# Mutating a helical minibinder against a DUF2288 protein

A binder at this site has to cover a tryptophan and a patch of aliphatic side chains while also accommodating the charged residues and backbone groups among them. Burying hydrocarbon is generally favorable, but a polar group stripped of its water needs a new partner. The target is a DUF2288 domain-containing protein from Gammaproteobacteria, and the design is an 86-residue minibinder. All structures and binding effects here are computed, and experiments might show something different.

Target sequence: MGDDESLGHRERLNLETGRISWDELARFFARGVVIHVAAGMDLVEVAECLSRDDVPTLEGWLNAGRVARASDDDARAWTAANTEFWCVVVAPWVVVQELDPEQAAEVTPAGAPIAAG

Starting binder: MSKQELGKKLEKKSKNKSKEELKKISEENKYLLEGLEEGIEKAKEYPEEDREEIAINLYAGNYLDFVKKGISMKDLKEFIKEELNQ

Here is the predicted structure of the unmutated complex.
């Protein structure tokens, strides 16, 4: 049940938010399980709604184009740019949101430039 | 949930559509349902304790298509469970 004993669920998802480059994401894309979250959205909120089976909310985001299954066009653009993402896993799905340039610069402290491109 | 119940939920958003639009919706629903049933049948090739998880994973790529039709993960799991117990 989506809302019974998951009071700390959102905080757990925040702690489990990771970073992934397109190089690693591509294999999940090939399986069709990548969910793309538009910029400006709260990635963890989307993951929470997915895990809670909140269909009305998810449907609204899908109709507005804010959440979608990653498309072939997305994959082509991400390949060209070697894009980096924030990601949350809600098995079997991998939910991703692109890093903006400021975020990428902020979290690359010690010579580990998964340098965009 | 039964195949008939799932079919009714898939049709629920057909109000006020043209004949051509209704035909396209009917074809989409048929495709989604056939894919789900095919995945359930493939899952039966595996040990019984793994079948539900395998069936869910096989449909996972189409889940958002079902959500756009108002179908929940709970509904899909119930349908999968019923079909596996056939």
């Amino acid at each position: 049940m989506g809302d019974d004993e998951s009071l700390g669920h959102r905080e757990r998802l925040n702690l489990e938010t990771g970073r992934i480059s397109w190089d690693e994401l591509a294999r999940f894309f090939a399986r069709g399980v990548v969910i793309h979250v538009a910029a400006g959205m709260d990635l963890v909120e989307v993951a929470e709604c997915l895990s809670r089976d909140d269909v009305p909310t998810l449907e609204g985001w899908l109709n507005a184009g804010r959440v979608a299954r990653a498309s072939d066009d997305d994959a082509r653009a991400w390949t060209a740019a070697n894009t980096e993402f924030w990601c949350v896993v809600v098995a079997p799905w991998v939910v991703v949101q692109e890093l903006d340039p400021e975020q990428a610069a902020e979290v690359t402290p010690a010579g580990a430039p998964i340098a965009a491109g | 949930m039964s195949k008939q119940e799932l079919g009714k939920k898939l049709e629920k958003k057909s109000k006020n559509k043209s004949k051509e639009e209704l035909k396209k919706i009917s074809e989409e629903n048929k495709y989604l349902l056939e894919g789900l049933e095919e995945g359930i049948e493939k899952a039966k090739e595996y040990p019984e304790e793994d079948r539900e998880e395998i069936a869910i994973n096989l449909y996972a790529g189409n889940y958002l298509d079902f959500v756009k039709k108002g179908i929940s993960m709970k509904d899909l799991k119930e349908f999968i469970k019923e079909e596996l117990n056939q």

The binder's helix 3 supplies most of the starting interface, lying against target Trp93 and a hydrophobic surface that includes target Ile35, Leu50, Leu58 and Leu62. In helix 4, binder Met73 and Lys74 make backbone hydrogen bonds with target Asp53. From helix 1, binder Lys13 forms a salt bridge with target Glu59.

## Trial 1: M73R

Besides its backbone bond, binder Met73 rests against target Trp93. Replacing it with arginine improves predicted target engagement relative to the start, and M73R is carried forward.

Arg73 keeps both contacts, lies along target Asp53 and hydrogen bonds to the backbone of target Leu50 and Ser51. Binder Tyr63 also gains a hydrogen bond to target Asp53. Arginine probably helps by adding donors while its aliphatic stem still covers the indole.

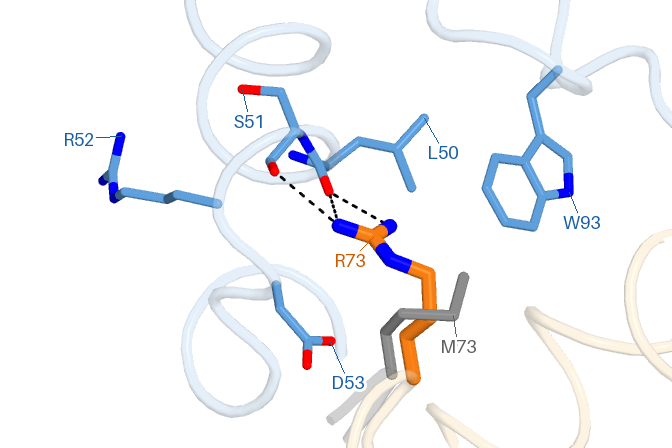
M73R beside target Leu50, Ser51, Asp53 and Trp93, with the old side chain gray, the new one orange and target residues blue. Only one of the repeated predictions is pictured each time, with dashes for its possible hydrogen bonds; the discussion ignores those that don't recur across predictions.

## Trial 2: G70H

Binder Gly70, in the loop between helices 3 and 4, only grazes target Val55 and Glu59. Taken on its own, G70H appears to strongly disfavor binding in the prediction and is dropped.

The variant cannot be placed reliably on the target. The turn may need glycine's backbone freedom, or may lack room for a ring.

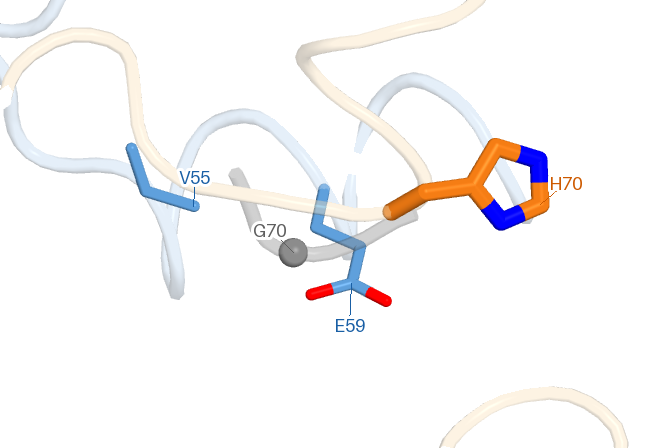
G70H laid onto the earlier design's pose, near target Val55 and Glu59.

## Trial 3: G61D, Y63L and G70S

In helix 3, binder Gly61 makes a backbone hydrogen bond with target Arg69, while binder Tyr63 contacts target Leu50, Trp93 and Asp53. The loop's Gly70 changes too. Introduced together, these mutations severely compromise predicted affinity, and none is kept.

No dependable complex emerges. Losing the aromatic ring could be responsible, as could losing either glycine.

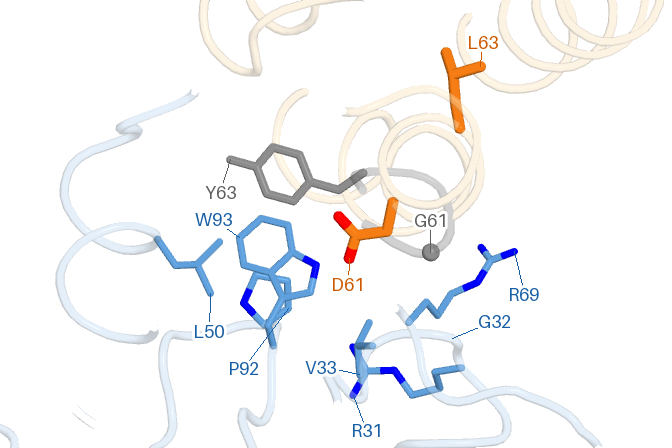
Y63L and G61D overlaid on the earlier pose, with target Gly32, Leu50, Arg69 and Trp93.

## Trial 4: K3I, E34K and R73K

Binder Lys3 in helix 1 and Glu34 in helix 2 have no lasting target contact, whereas Arg73 bonds to the backbone of target Leu50 and Ser51. The variant is predicted to perform worse than the running best, so Arg73 stays.

Lys73 retains arginine's contacts except the bond to target Ser51. A single amine may bridge two carbonyls less well than a guanidinium, though the other mutations could contribute.

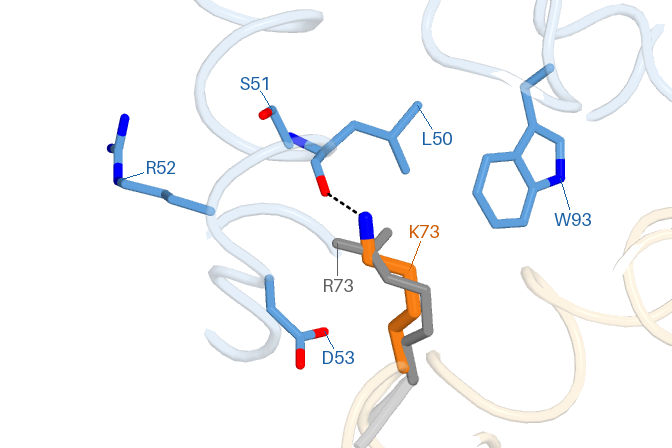
R73K beside target Leu50, Ser51, Asp53 and Trp93.

## Trial 5: S26E, Y59M and R73L

Binder Ser26 in helix 2 has no steady target partner, Tyr59 in helix 3 leans on target Trp93, and Arg73 holds its hydrogen-bond network. With all three mutated, the binder is expected to bind more tightly, and it becomes the running best.

Leu73 keeps the backbone bond with target Asp53 and the contact with target Trp93. Arginine's extra bonds disappear, as does binder Tyr63's hydrogen bond, and neither Glu26 nor Met59 engages the target. The contacts do not explain the gain, although leucine may cover the indole at a lower desolvation cost.

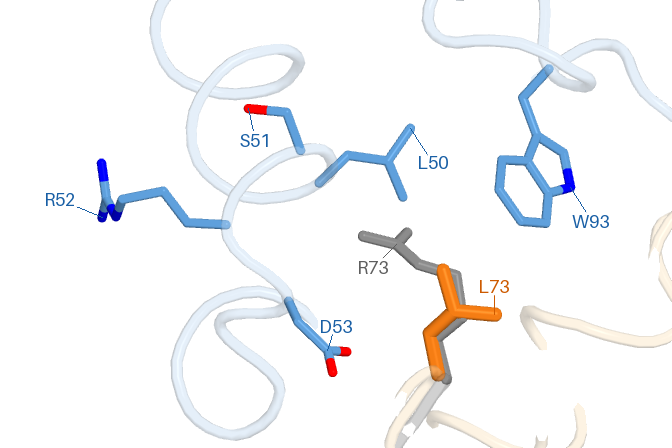
R73L with target Leu50, Ser51, Asp53 and Trp93.

## Trial 6: L32F, V67I and I71K

Binder Val67 in helix 3 nestles among target Leu58, Glu59 and Leu62. The binder loop's Ile71 brushes target Val55, and Leu32 in helix 2 makes no steady target contact. The combination greatly reduces modelled engagement and is discarded.

The binding geometry becomes uncertain. One extra carbon at position 67 might crowd a close fit, but the other two mutations are also suspects.

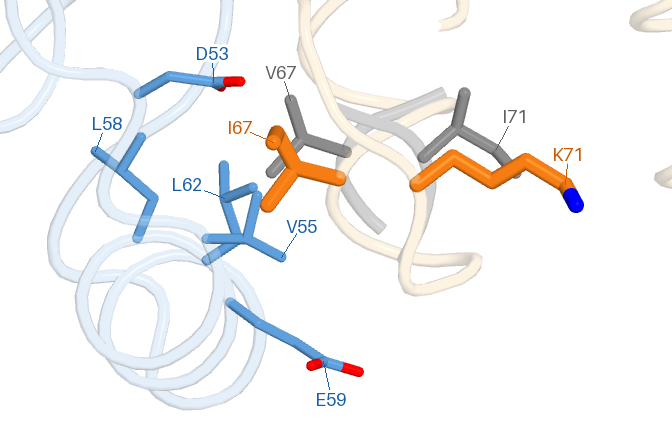
V67I and I71K near target Val55, Leu58, Glu59 and Leu62.

## Trial 7: G61D, N62Y and I71W

Binder Gly61 bonds to target Arg69, which binder Asn62 only skims, and binder Ile71 lightly touches target Val55. Taken together, the three mutations are predicted to strongly disfavor binding and are not kept.

Asp61 preserves the backbone bond and presses on target Gly32, while both new aromatic rings remain marginal. Binder Lys13 loses its salt bridge, and binder Ala60 loses a contact with target Pro92. A side chain at 61 may nudge the binder out of position.

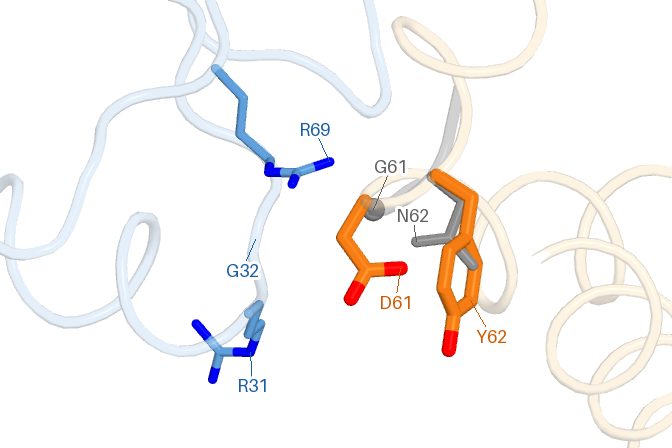
G61D and N62Y beside target Arg31, Gly32 and Arg69.

## Trial 8: G7I, N16G and G39A

Binder Gly7 in helix 1, Asn16 in the following loop and Gly39 in helix 2 all lack steady target contacts. Introduced into the binder, these mutations improve computed affinity, and all three are carried forward.

None of the new residues engages the target, but binder Ile56 now meets target Pro92. The benefit is presumably indirect: removing glycine from helices and placing it in a loop can stabilize a fold. No single mutation can be credited.

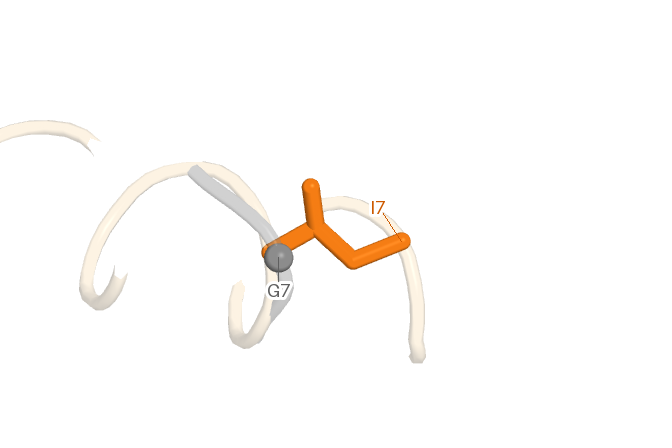
G7I in the binder, with no target residue close enough to draw.

## Trial 9: L64Y

Binder Leu64 in helix 3 sits in a pocket lined by target Ile35, Leu62, Ala68 and Arg69. Against the target, L64Y is predicted to perform far worse than the running best, so leucine stays.

Tyr64 hydrogen bonds to the backbone of target Val34 but loses contact with target Ala68. The new bond apparently cannot compensate for putting a long, flat ring where a branched side chain fits.

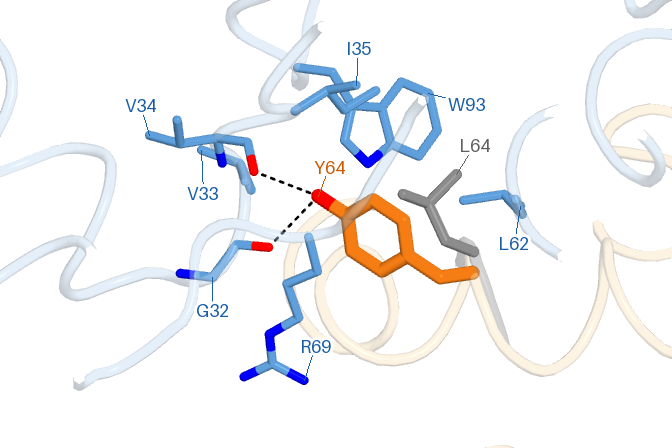
L64Y among target Val34, Ile35, Leu62 and Arg69.

## Trial 10: L73A

Binder Leu73 covers target Trp93 and makes the backbone bond with target Asp53. With alanine there, the binder is expected to bind much more loosely, and the mutation is rejected.

The backbone bond survives but the tryptophan contact goes, suggesting that nonpolar reach to the indole matters here.

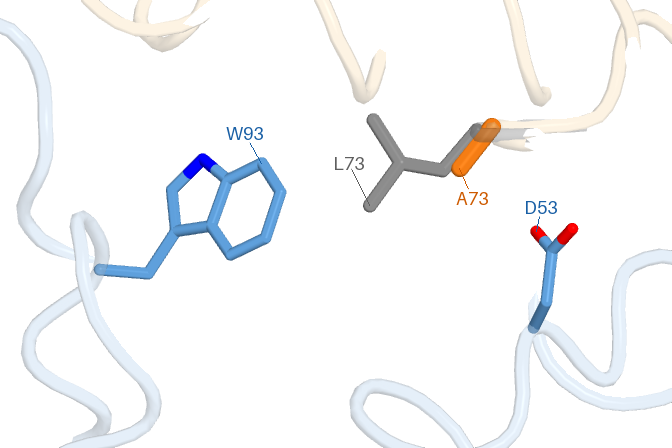
L73A beside target Asp53 and Trp93.

## Trial 11: A60L

Binder Ala60 in helix 3 both touches target Trp93 and makes a backbone hydrogen bond with it. A60L reduces predicted engagement relative to the running best and is dropped.

Leu60 reaches target Val33, Pro92 and Trp93, but the hydrogen bond is lost, along with binder Ile56's contact with target Pro92. The added bulk probably props the helix away from its close approach.

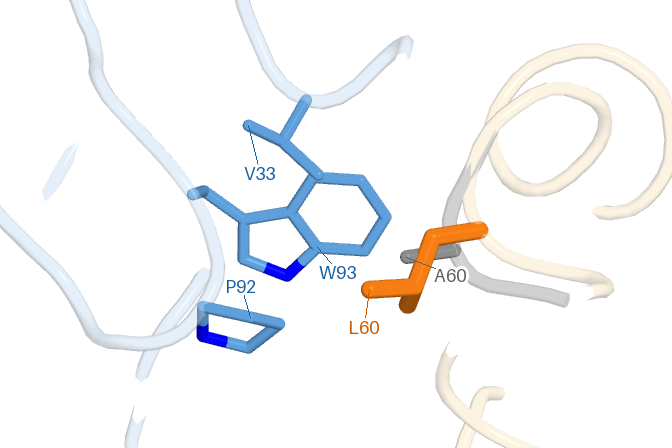
A60L against target Val33, Pro92 and Trp93.

## Trial 12: A60V, L64W and I71A

These mutations change binder Ala60 against target Trp93, binder Leu64 in its pocket and binder Ile71 at the edge of target Val55. As a set, they appear strongly unfavorable for modelled binding, and none is retained.

There is no trustworthy pose to inspect. Given the result with tyrosine, tryptophan plausibly overfills the pocket, and valine at 60 could add crowding.

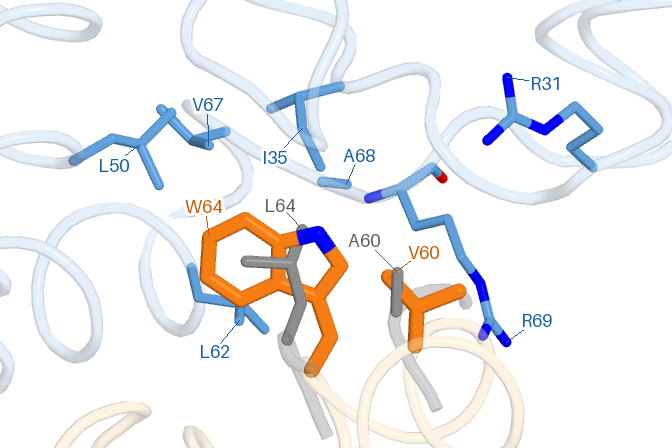
L64W and A60V with target Ile35, Leu50, Leu62, Ala68 and Arg69.

## Trial 13: V67N, G70N and S72K

Binder Val67 contacts target Leu58, Glu59 and Leu62. In the binder's loop, Gly70 skims target Val55 and Glu59, and Ser72 skims target Asp53 and Val55. The three mutations give a sharply compromised predicted affinity and are discarded.

The binder finds no well-defined placement. A polar amide would be a poor partner for two leucines, although the loop changes may matter as much.

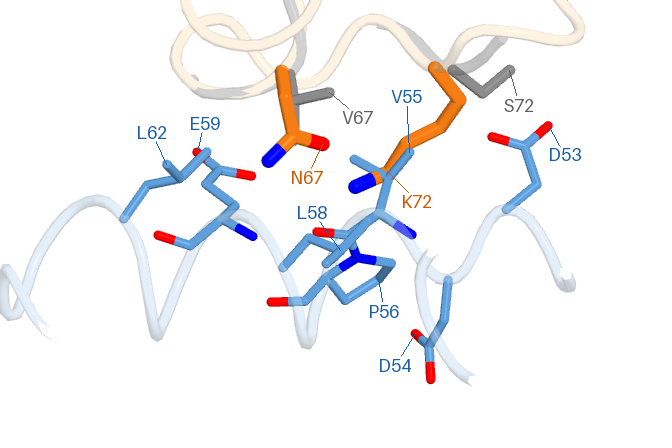
V67N and S72K superposed on the earlier pose, near target Asp53, Val55, Leu58 and Leu62.

## Trial 14: E26S, A39G and L73K

Binder Glu26 and Ala39, both off the interface, revert to their starting identities, while Leu73, against target Trp93, becomes lysine. This variant performs worse than the running best in the prediction and is set aside.

Lys73 keeps leucine's contacts, lies against target Asp53 and bonds to the backbone of target Leu50. Binder Met59 also reaches target Trp93. These added contacts do not explain the decline, which may reflect partial burial of a charge or the return of a helical glycine.

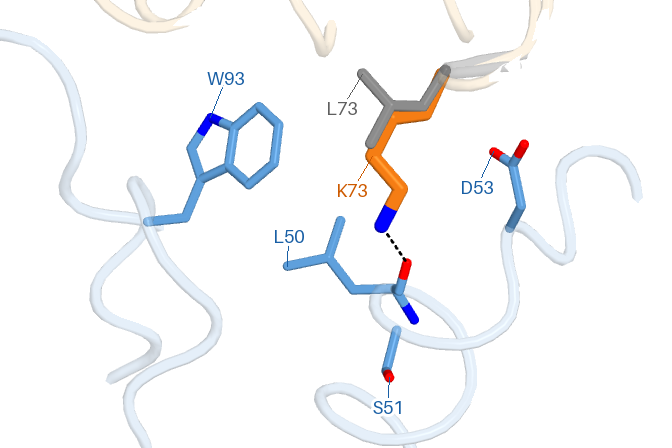
L73K beside target Leu50, Ser51, Asp53 and Trp93.

## Trial 15: L64A

Binder Leu64 fills the space between target Ile35, Leu62, Ala68 and Arg69. Once it is trimmed to alanine, the binder is predicted to hold the target far more loosely, so leucine remains.

No reliable complex is obtained. A methyl group probably leaves the pocket underfilled, removing a hydrophobic anchor.

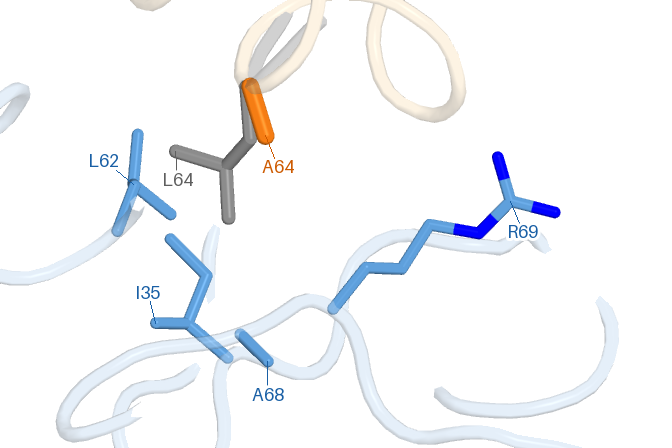
L64A laid onto the earlier pose, among target Ile35, Leu62, Ala68 and Arg69.

## Trial 16: G61E, S72N and L73H

Binder Gly61 bonds to target Arg69, binder Ser72 grazes target Asp53 and Val55, and binder Leu73 covers target Trp93. Mutating the three greatly reduces computed engagement, and the running best stands.

Glu61 meets target Gly32, Asn72 settles against target Asp53 and Val55, and His73 keeps leucine's partners. Binder Tyr63 bonds to target Asp53 and binder Val67 reaches target Val55, but binder Ile56 leaves target Pro92. Crowding at 61 or the cost of burying polar groups may outweigh the additions.

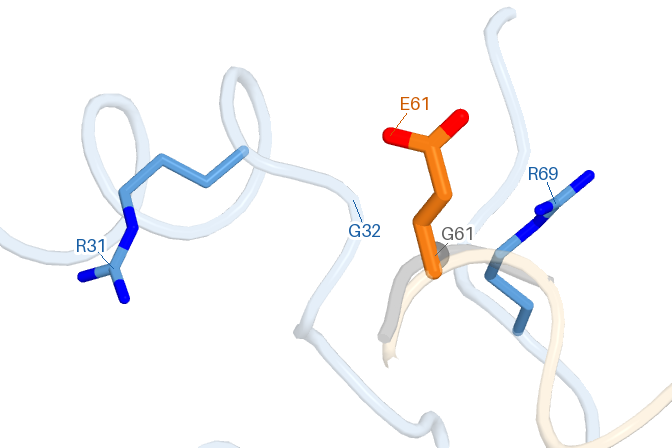
G61E beside target Arg31, Gly32 and Arg69.

## Trial 17: A60G

Binder Ala60 presents its methyl group to target Trp93. On its own, A60G appears to disfavor predicted binding and is not adopted.

Gly60 keeps the backbone bond but loses the packing. New hydrogen bonds join the backbones of binder Gly61 and target Gly32, and link binder Asn62 to target Arg69. They seemingly fail to repay the lost methyl contact and glycine's lower helix propensity.

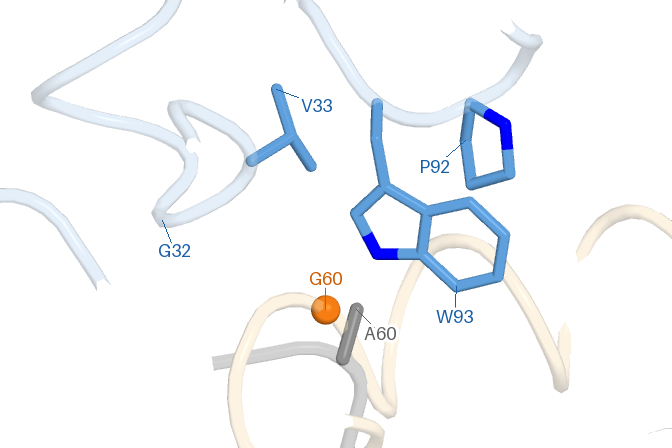
A60G near target Gly32, Val33, Pro92 and Trp93.

## The resulting design

The best design overall comes from trial 8 and is predicted to bind far better than the start. It differs from the start by G7I, N16G, S26E, G39A, Y59M and M73L, and its interface is modelled with confidence.

Final binder: MSKQELIKKLEKKSKGKSKEELKKIEEENKYLLEGLEEAIEKAKEYPEEDREEIAINLMAGNYLDFVKKGISLKDLKEFIKEELNQ

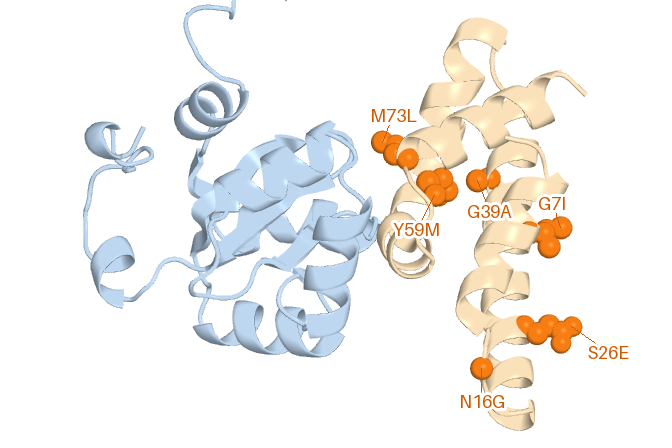
The whole final complex, with the target pale blue, the binder pale orange and side chains that differ from the start as orange spheres.

## What this target wants from a binder

The predictions favor a closely seated helix with carefully sized nonpolar side chains. Binder position 64 prefers leucine to either alanine or tyrosine in the pocket by target Ile35 and Leu62. Position 60 prefers alanine, which touches target Trp93 while preserving the backbone bond. Position 73 needs to reach the same indole: arginine improves on methionine, and leucine appears in the best combination.

The favored design also keeps binder Gly61, Tyr63 and Val67, although these are changed only in groups, and Gly70, where histidine alone is very costly. Binder Lys13, Ile56, Lys68 and Lys74 complete the interface against target Glu59, Pro92, Leu62 and Asp53, respectively.

The predictions argue against resizing the side chains at 60 and 64, shortening 73 to alanine, or replacing the interface glycines. Extra hydrogen bonds do not reliably make up for disturbed packing, whereas mutations away from the interface can help, perhaps by steadying the binder's fold.